Interviewer: What is the target, and where is its binding site?

Designer: It is a DUF1917 domain-containing protein from Chloroflexota. The site combines a partly hydrophobic helix, neighboring loops and strands bearing charged side chains. All structures and outcomes here are computed, with nothing measured in a lab.

Interviewer: The target sequence is: MSDDHKPQPPNLDLIQMVQNARMLHDNDAIPSKVSSVYWIECKRQGDDPAPTARSGEFRVTTRVQDVDALWARIKAATESGELGYKAKVSTRPAADKQHPDARLICIRTYDADDSADLARIEAKLRDLGIDGELPYIRDSK

The starting minibinder, 66 residues long, is: SIEKLRKLQKKLIKKFKKYLEKFEDYGLDDDDDFKEFLDYVEKNLEDEEVVEFNAPIFAVIYKYLN

Backbone model:
Amino acid sequence: MSDDHKPQPPNLDLIQMVQNARMLHDNDAIPSKVSSVYWIECKRQGDDPAPTARSGEFRVTTRVQDVDALWARIKAATESGELGYKAKVSTRPAADKQHPDARLICIRTYDADDSADLARIEAKLRDLGIDGELPYIRDSK
Amino acid sequence: SIEKLRKLQKKLIKKFKKYLEKFEDYGLDDDDDFKEFLDYVEKNLEDEEVVEFNAPIFAVIYKYLN
């Protein structure tokens, strides 16, 4: 009779508990009014399906005067499962500072090759009031 | 005190980054955003608002690393 002698992996519950604490702590954060973190994040509630290795994100550029209302809608849709598995919003402009009022929202998707699911998510983003460019960036792996 | 919290957060960031390196060794994901968070806090530890705002998150990290 032999025991498995595999090395013990790190505690996944620790990472998940810390990440859950961050997202719960961020739940009331207003993107235009918080600078204590760069990204405010949210995740799908309830059933938490994992992305495939072909994940990616839609990127929405907006203005600081518009970001709070748009983020509230994207957060609610993400939490209800109407978008992807998580999203985040920046609290400041990009480091180059060419556009100080610009803010970025990233909406993660499950699989970049699932064209029907990408179309579903894009359609929901349009219903939420996103009318301009909506670039999609595949993870580079 | 705020200075005590700042010192504790600095130590916890260093300790937790070493812990996260083990996740990379096992191919475990989703820590890029968390690494960005830790880097942001570490870079801004002199800002009392950053230290105070993030203190509850570091209390969770402290509880599980000790």

What happens with Y40T, N54S and P56A in the binder?

Designer: That variant ranks worse than the start. It removes an aromatic ring from helix 2, and shortens an asparagine and replaces a proline in helix 3. Neither design is placed reliably on the target, so contacts cannot explain the loss.

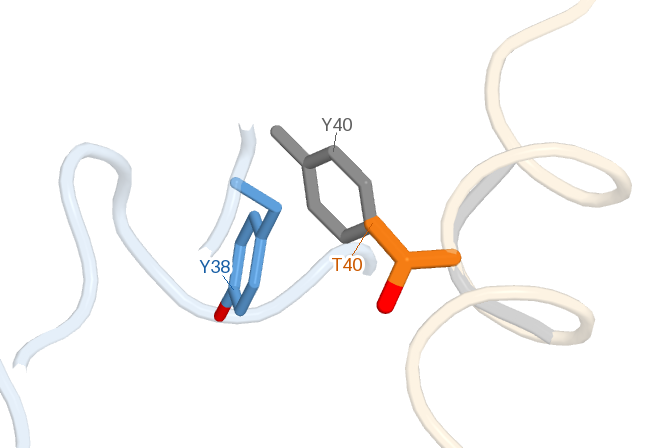
Binder Y40T near target Y38, with the old side chain in gray, the new one in orange and the target in blue. The close-ups each come from a single predicted structure, whose polar contacts are dashed; the text counts only contacts that most of the models share.

Interviewer: And F23I, F34Q and V50R?

Designer: They are disfavored by the calculation, so the start stays. Helices 1 and 2 each lose a ring and helix 3 gains a charge, but the binding geometry is too uncertain to assign a cause.

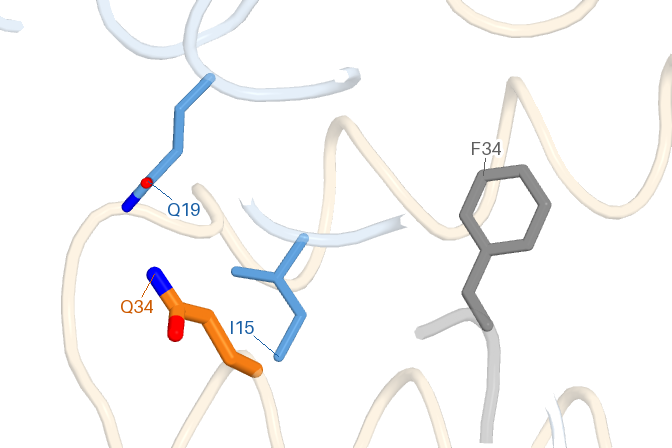
Binder F34Q with target I15 and Q19.

Interviewer: What about N54H alone?

Designer: A predicted loss against the start. An imidazole ring replaces a small amide in helix 3, again without dependable contacts to interpret.

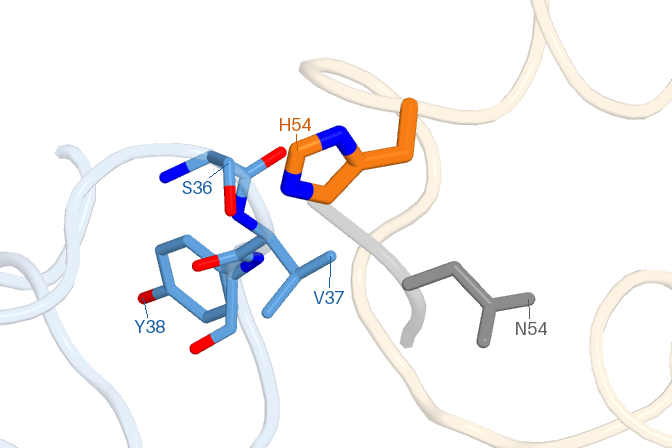
Binder N54H beside target S36, V37 and Y38.

Interviewer: How does Y64F fare?

Designer: It ranks about the same and is not kept. Removing this hydroxyl from helix 3 leaves the binder's placement unresolved.

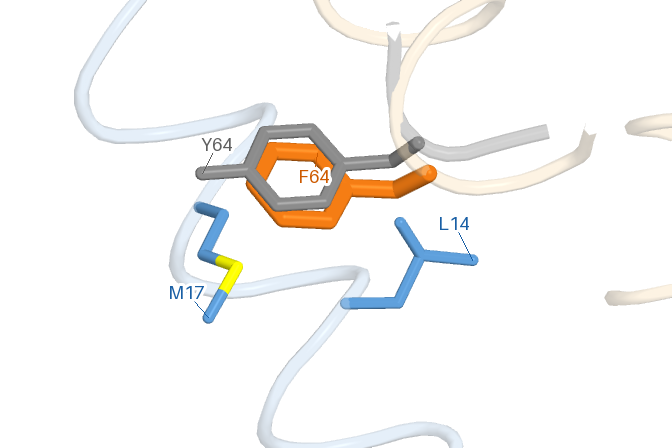
Binder Y64F with target L14 and M17.

Interviewer: And F34T, Y40R and Y64W together?

Designer: Predicted affinity falls relative to the start. Two aromatics in helix 2 become polar or charged, while one in helix 3 grows. With no trustworthy pose, the reason stays open.

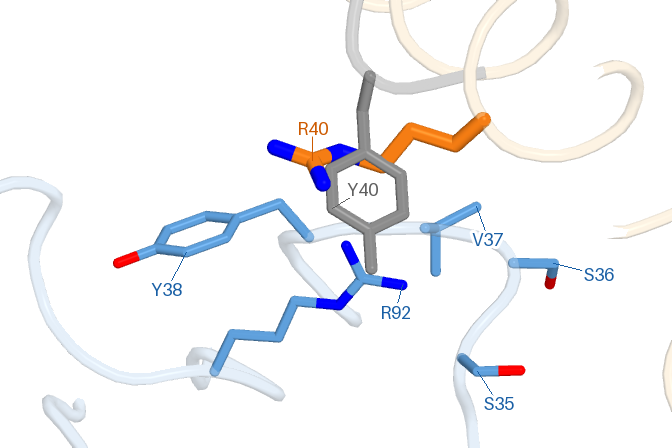
Binder Y40R near target S35 to Y38 and R92.

Interviewer: What does F53Y do?

Designer: It brings a large predicted gain and becomes the best design so far. The binder now has a well-defined pose. Its Y53, in helix 3, lies against target H25, D26, S36 and V37, with a backbone hydrogen bond to H25 and another hydrogen bond to D26. The substitution adds only a hydroxyl, so the bond to target D26 plausibly fixes the ring in place.

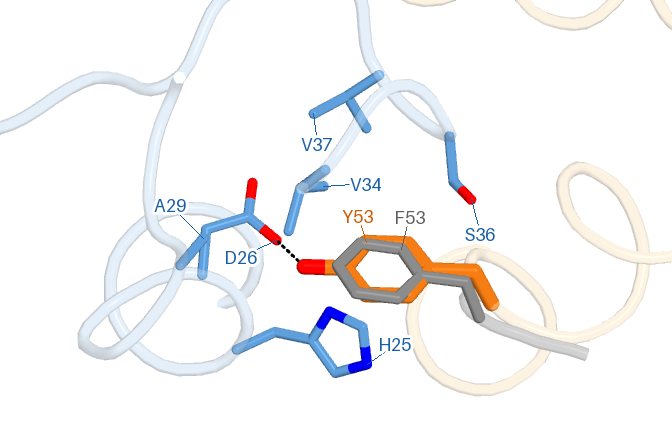
Binder F53Y among target H25, D26, S36 and V37.

Interviewer: With that carried forward, what about F34W?

Designer: It ranks far worse. Binder F34, in helix 2, rests on I15, V18 and Q19 of the target helix. With tryptophan the pose becomes uncertain, perhaps because the double ring is too bulky there.

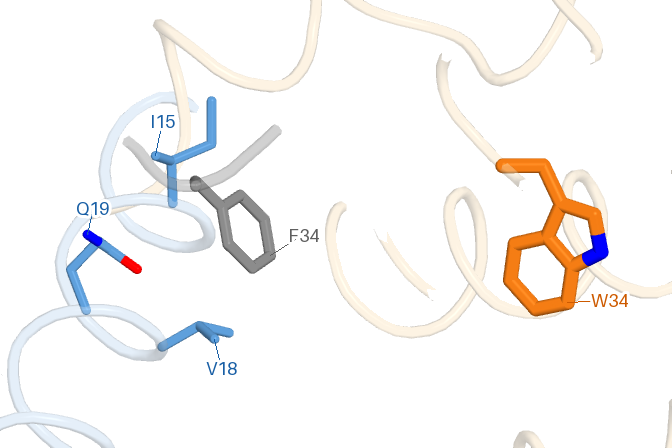
Binder F34W with target I15, V18 and Q19.

Interviewer: And Y40W?

Designer: Predicted affinity falls sharply. Binder Y40 lies against target S36, V37, Y38 and R92, hydrogen bonding to R92 and the S35 backbone. The tryptophan variant has no reliable placement. It changes both the ring's size and its hydrogen-bonding geometry, and may fit these loops poorly.

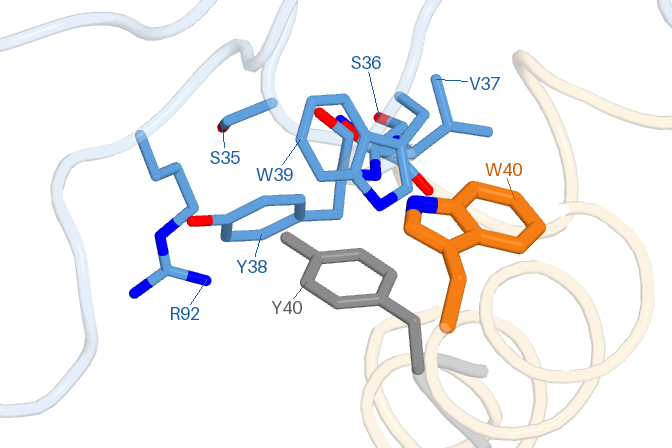
Binder Y40W beside target S35 to W39 and R92.

Interviewer: What comes of F16L, V50L and Y53K?

Designer: A large predicted loss, and the defined pose disappears. Beforehand, binder F16 touches target L14 and binder V50 touches target S36. Lysine could in principle pair with target D26, but it lacks the flat packing surface of binder Y53. That is a likely contributor, though the three substitutions cannot be separated.

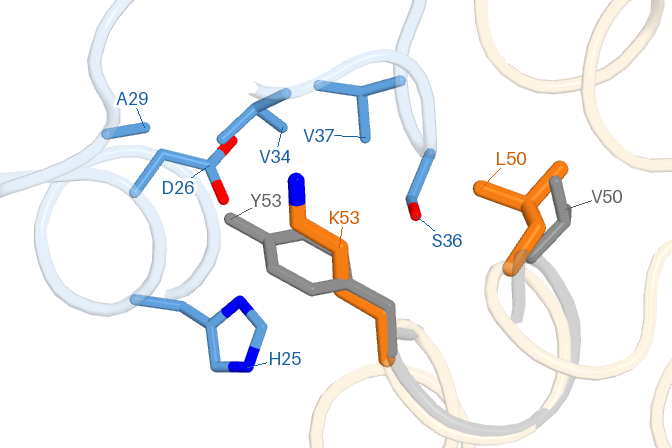
Binder Y53K and V50L with target H25, D26, S36 and V37.

Interviewer: How about D33Y?

Designer: The calculation strongly disfavors it. Binder D33, in helix 2, forms salt bridges with target K86 and K88, despite sitting near the like charge of target E41. Tyrosine removes the charge, and the placement becomes unreliable. Attraction to the lysines probably outweighs repulsion from the glutamate.

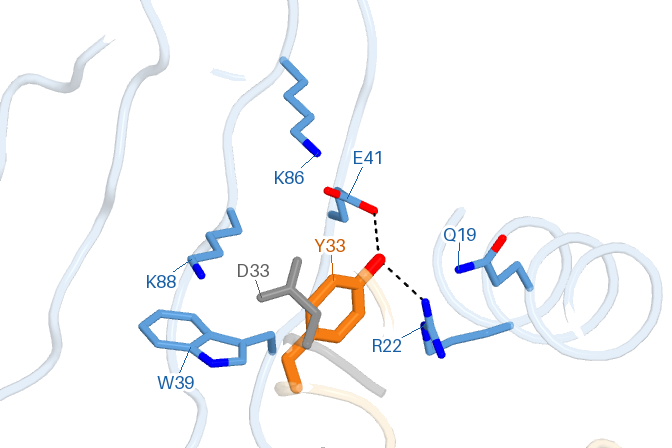
Binder D33Y near target E41, K86 and K88.

Interviewer: And Y40L, V50Q and N54D?

Designer: That variant ranks far worse, with no clear docking. It gives up the binder's ring against target Y38 and R92, and makes the valine beside target S36 polar. Binder N54 also hydrogen bonds to the backbone of target S36, and aspartate cannot donate a bond as asparagine can. Any of these could matter.

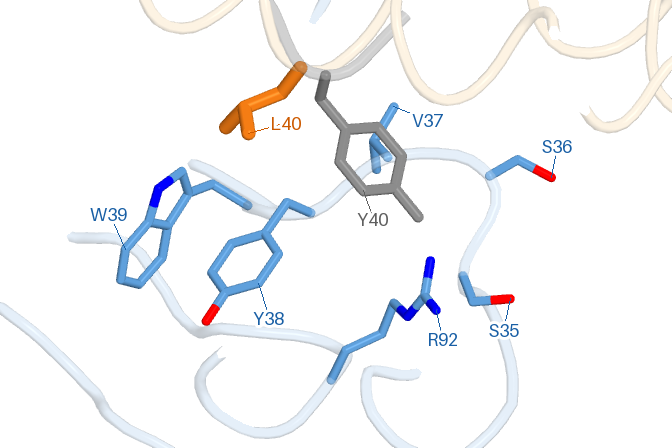
Binder Y40L with target S35 to W39 and R92.

Interviewer: What does N54S do by itself?

Designer: It causes a large predicted loss, and the pose is no longer dependable. Serine can hydrogen bond, but it is shorter than asparagine and may not reach the backbone of target S36.

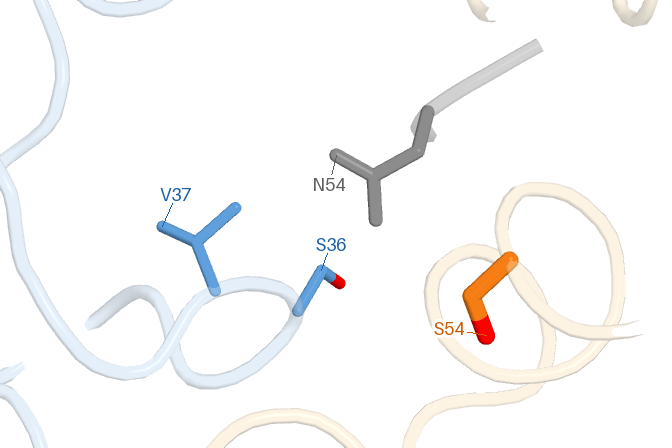
Binder N54S beside target S36 and V37.

Interviewer: What about F23L, F34Q and N54Y?

Designer: Predicted affinity falls steeply, so the F53Y variant remains the best design so far. There, binder F23 only grazes target I15, binder F34 covers part of the target helix, and binder N54 bonds to target S36. Disturbing hydrophobic packing and a backbone bond together may explain why this variant has no settled pose.

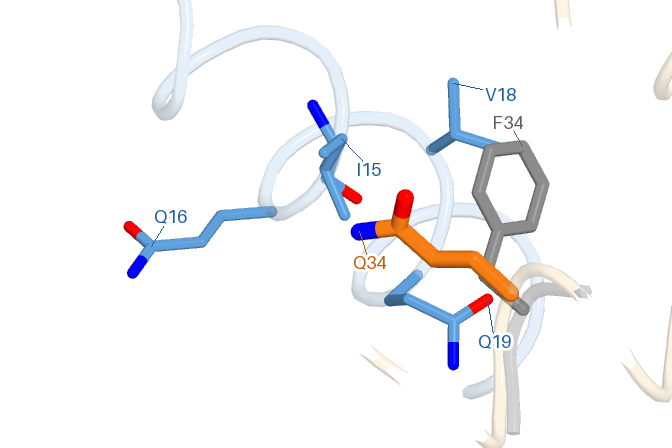
Binder F34Q with target I15, Q16, V18 and Q19.

Interviewer: And F23Y?

Designer: It is favored by the calculation and carried forward. This helix 1 residue goes from brushing target I15 to resting on target P10, and binder Y26 now meets P10 too. Aromatic rings stack well on proline, which may outweigh the salt bridge lost between binder E36 and target K88.

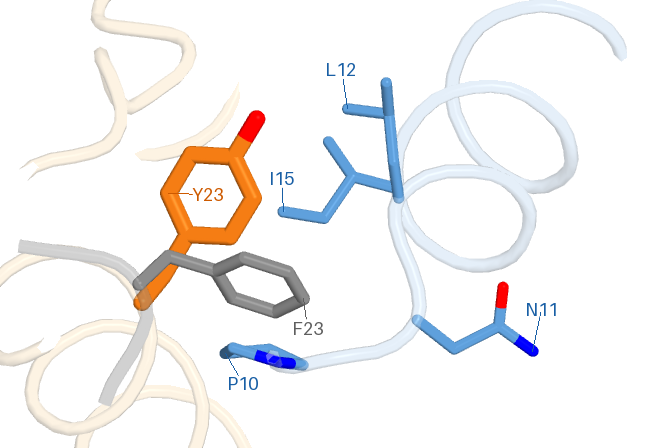
Binder F23Y near target P10, N11, L12 and I15.

Interviewer: How does L65K compare with that design?

Designer: It ranks worse and is dropped. Either side chain at this helix 3 position makes only glancing contact with target L14, and binder E36 even regains its salt bridge to target K88. The contacts don't explain the loss.

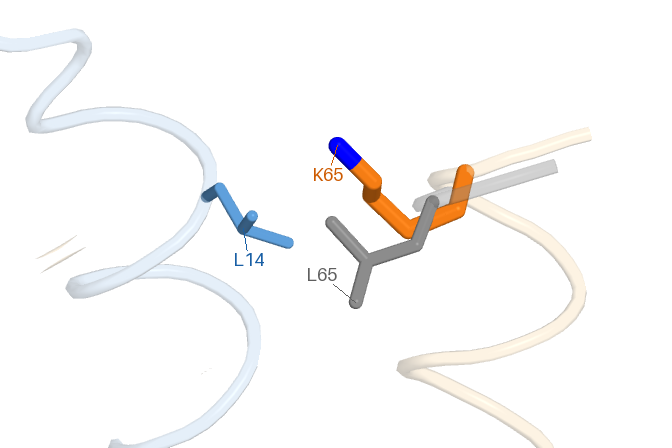
Binder L65K beside target L14.

Interviewer: What happens with D31V, F34L and Y40F?

Designer: Predicted affinity rises, and these helix 2 substitutions are kept. Binder V31 touches target I15 less than the aspartate does. Binder L34 reaches target I15, V18 and Q19, whereas F34 in the preceding design meets just the latter two. Binder F40 keeps the tyrosine's packing without its hydrogen bonds, suggesting that the hydroxyl is dispensable in this combination.

Elsewhere, binder F16 gains contact with target V18, and binder Y23 settles against target N11 and bonds to its backbone, while binder Y19 loses that bond. No single substitution can take the credit.

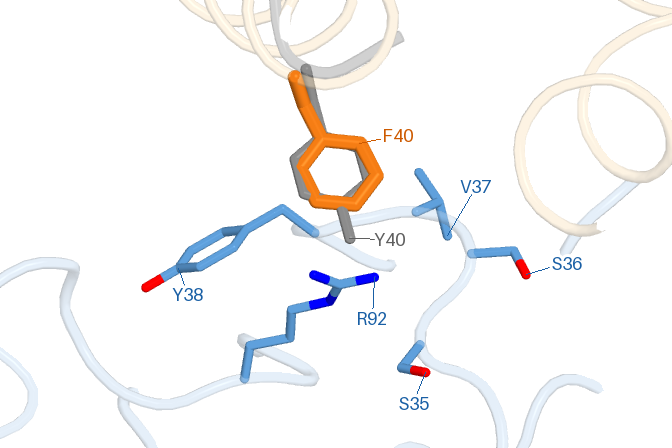
Binder Y40F with target S35 to Y38 and R92.

Interviewer: Which design is best overall?

Designer: The one carrying F23Y, D31V, F34L, Y40F and F53Y, which ranks far better than the start and has a confidently predicted interface. Its sequence is: SIEKLRKLQKKLIKKFKKYLEKYEDYGLDDVDDLKEFLDFVEKNLEDEEVVEYNAPIFAVIYKYLN

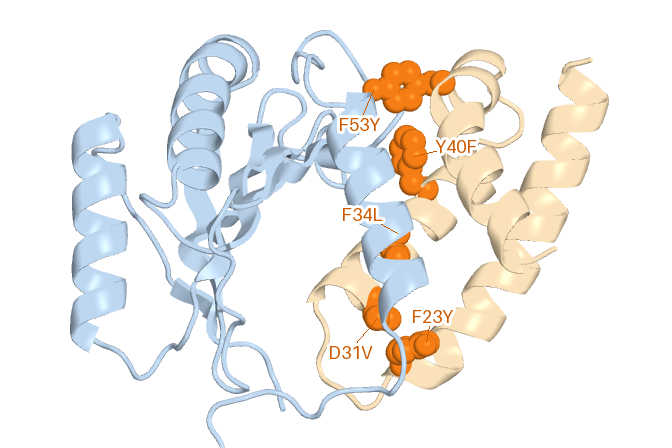
The whole final complex, with the target in pale blue, the binder in pale orange and side chains that differ from the start as orange spheres.

Interviewer: So what does this target want from a binder?

Designer: Most clearly, the predictions favor tyrosine at binder position 53, offering a ring to target H25 and a hydrogen bond to target D26. They also favor tyrosine at binder position 23 beside the target's P10 and N11 loop, aspartate at 33 facing target K86 and K88, and asparagine at 54 for the backbone of target S36.

Along the target helix, they favor hydrophobic side chains, including leucine or phenylalanine at binder position 34. Binder position 40 suits phenylalanine or tyrosine against target S36 to Y38 and R92.

In the binder, they argue against tryptophan at 34 or 40, tyrosine at 33, serine or histidine at 54, and lysine at 65. Polar, nonaromatic replacements at 34 and 40 and lysine at 53 also look unfavorable, though that evidence comes only from combined substitutions.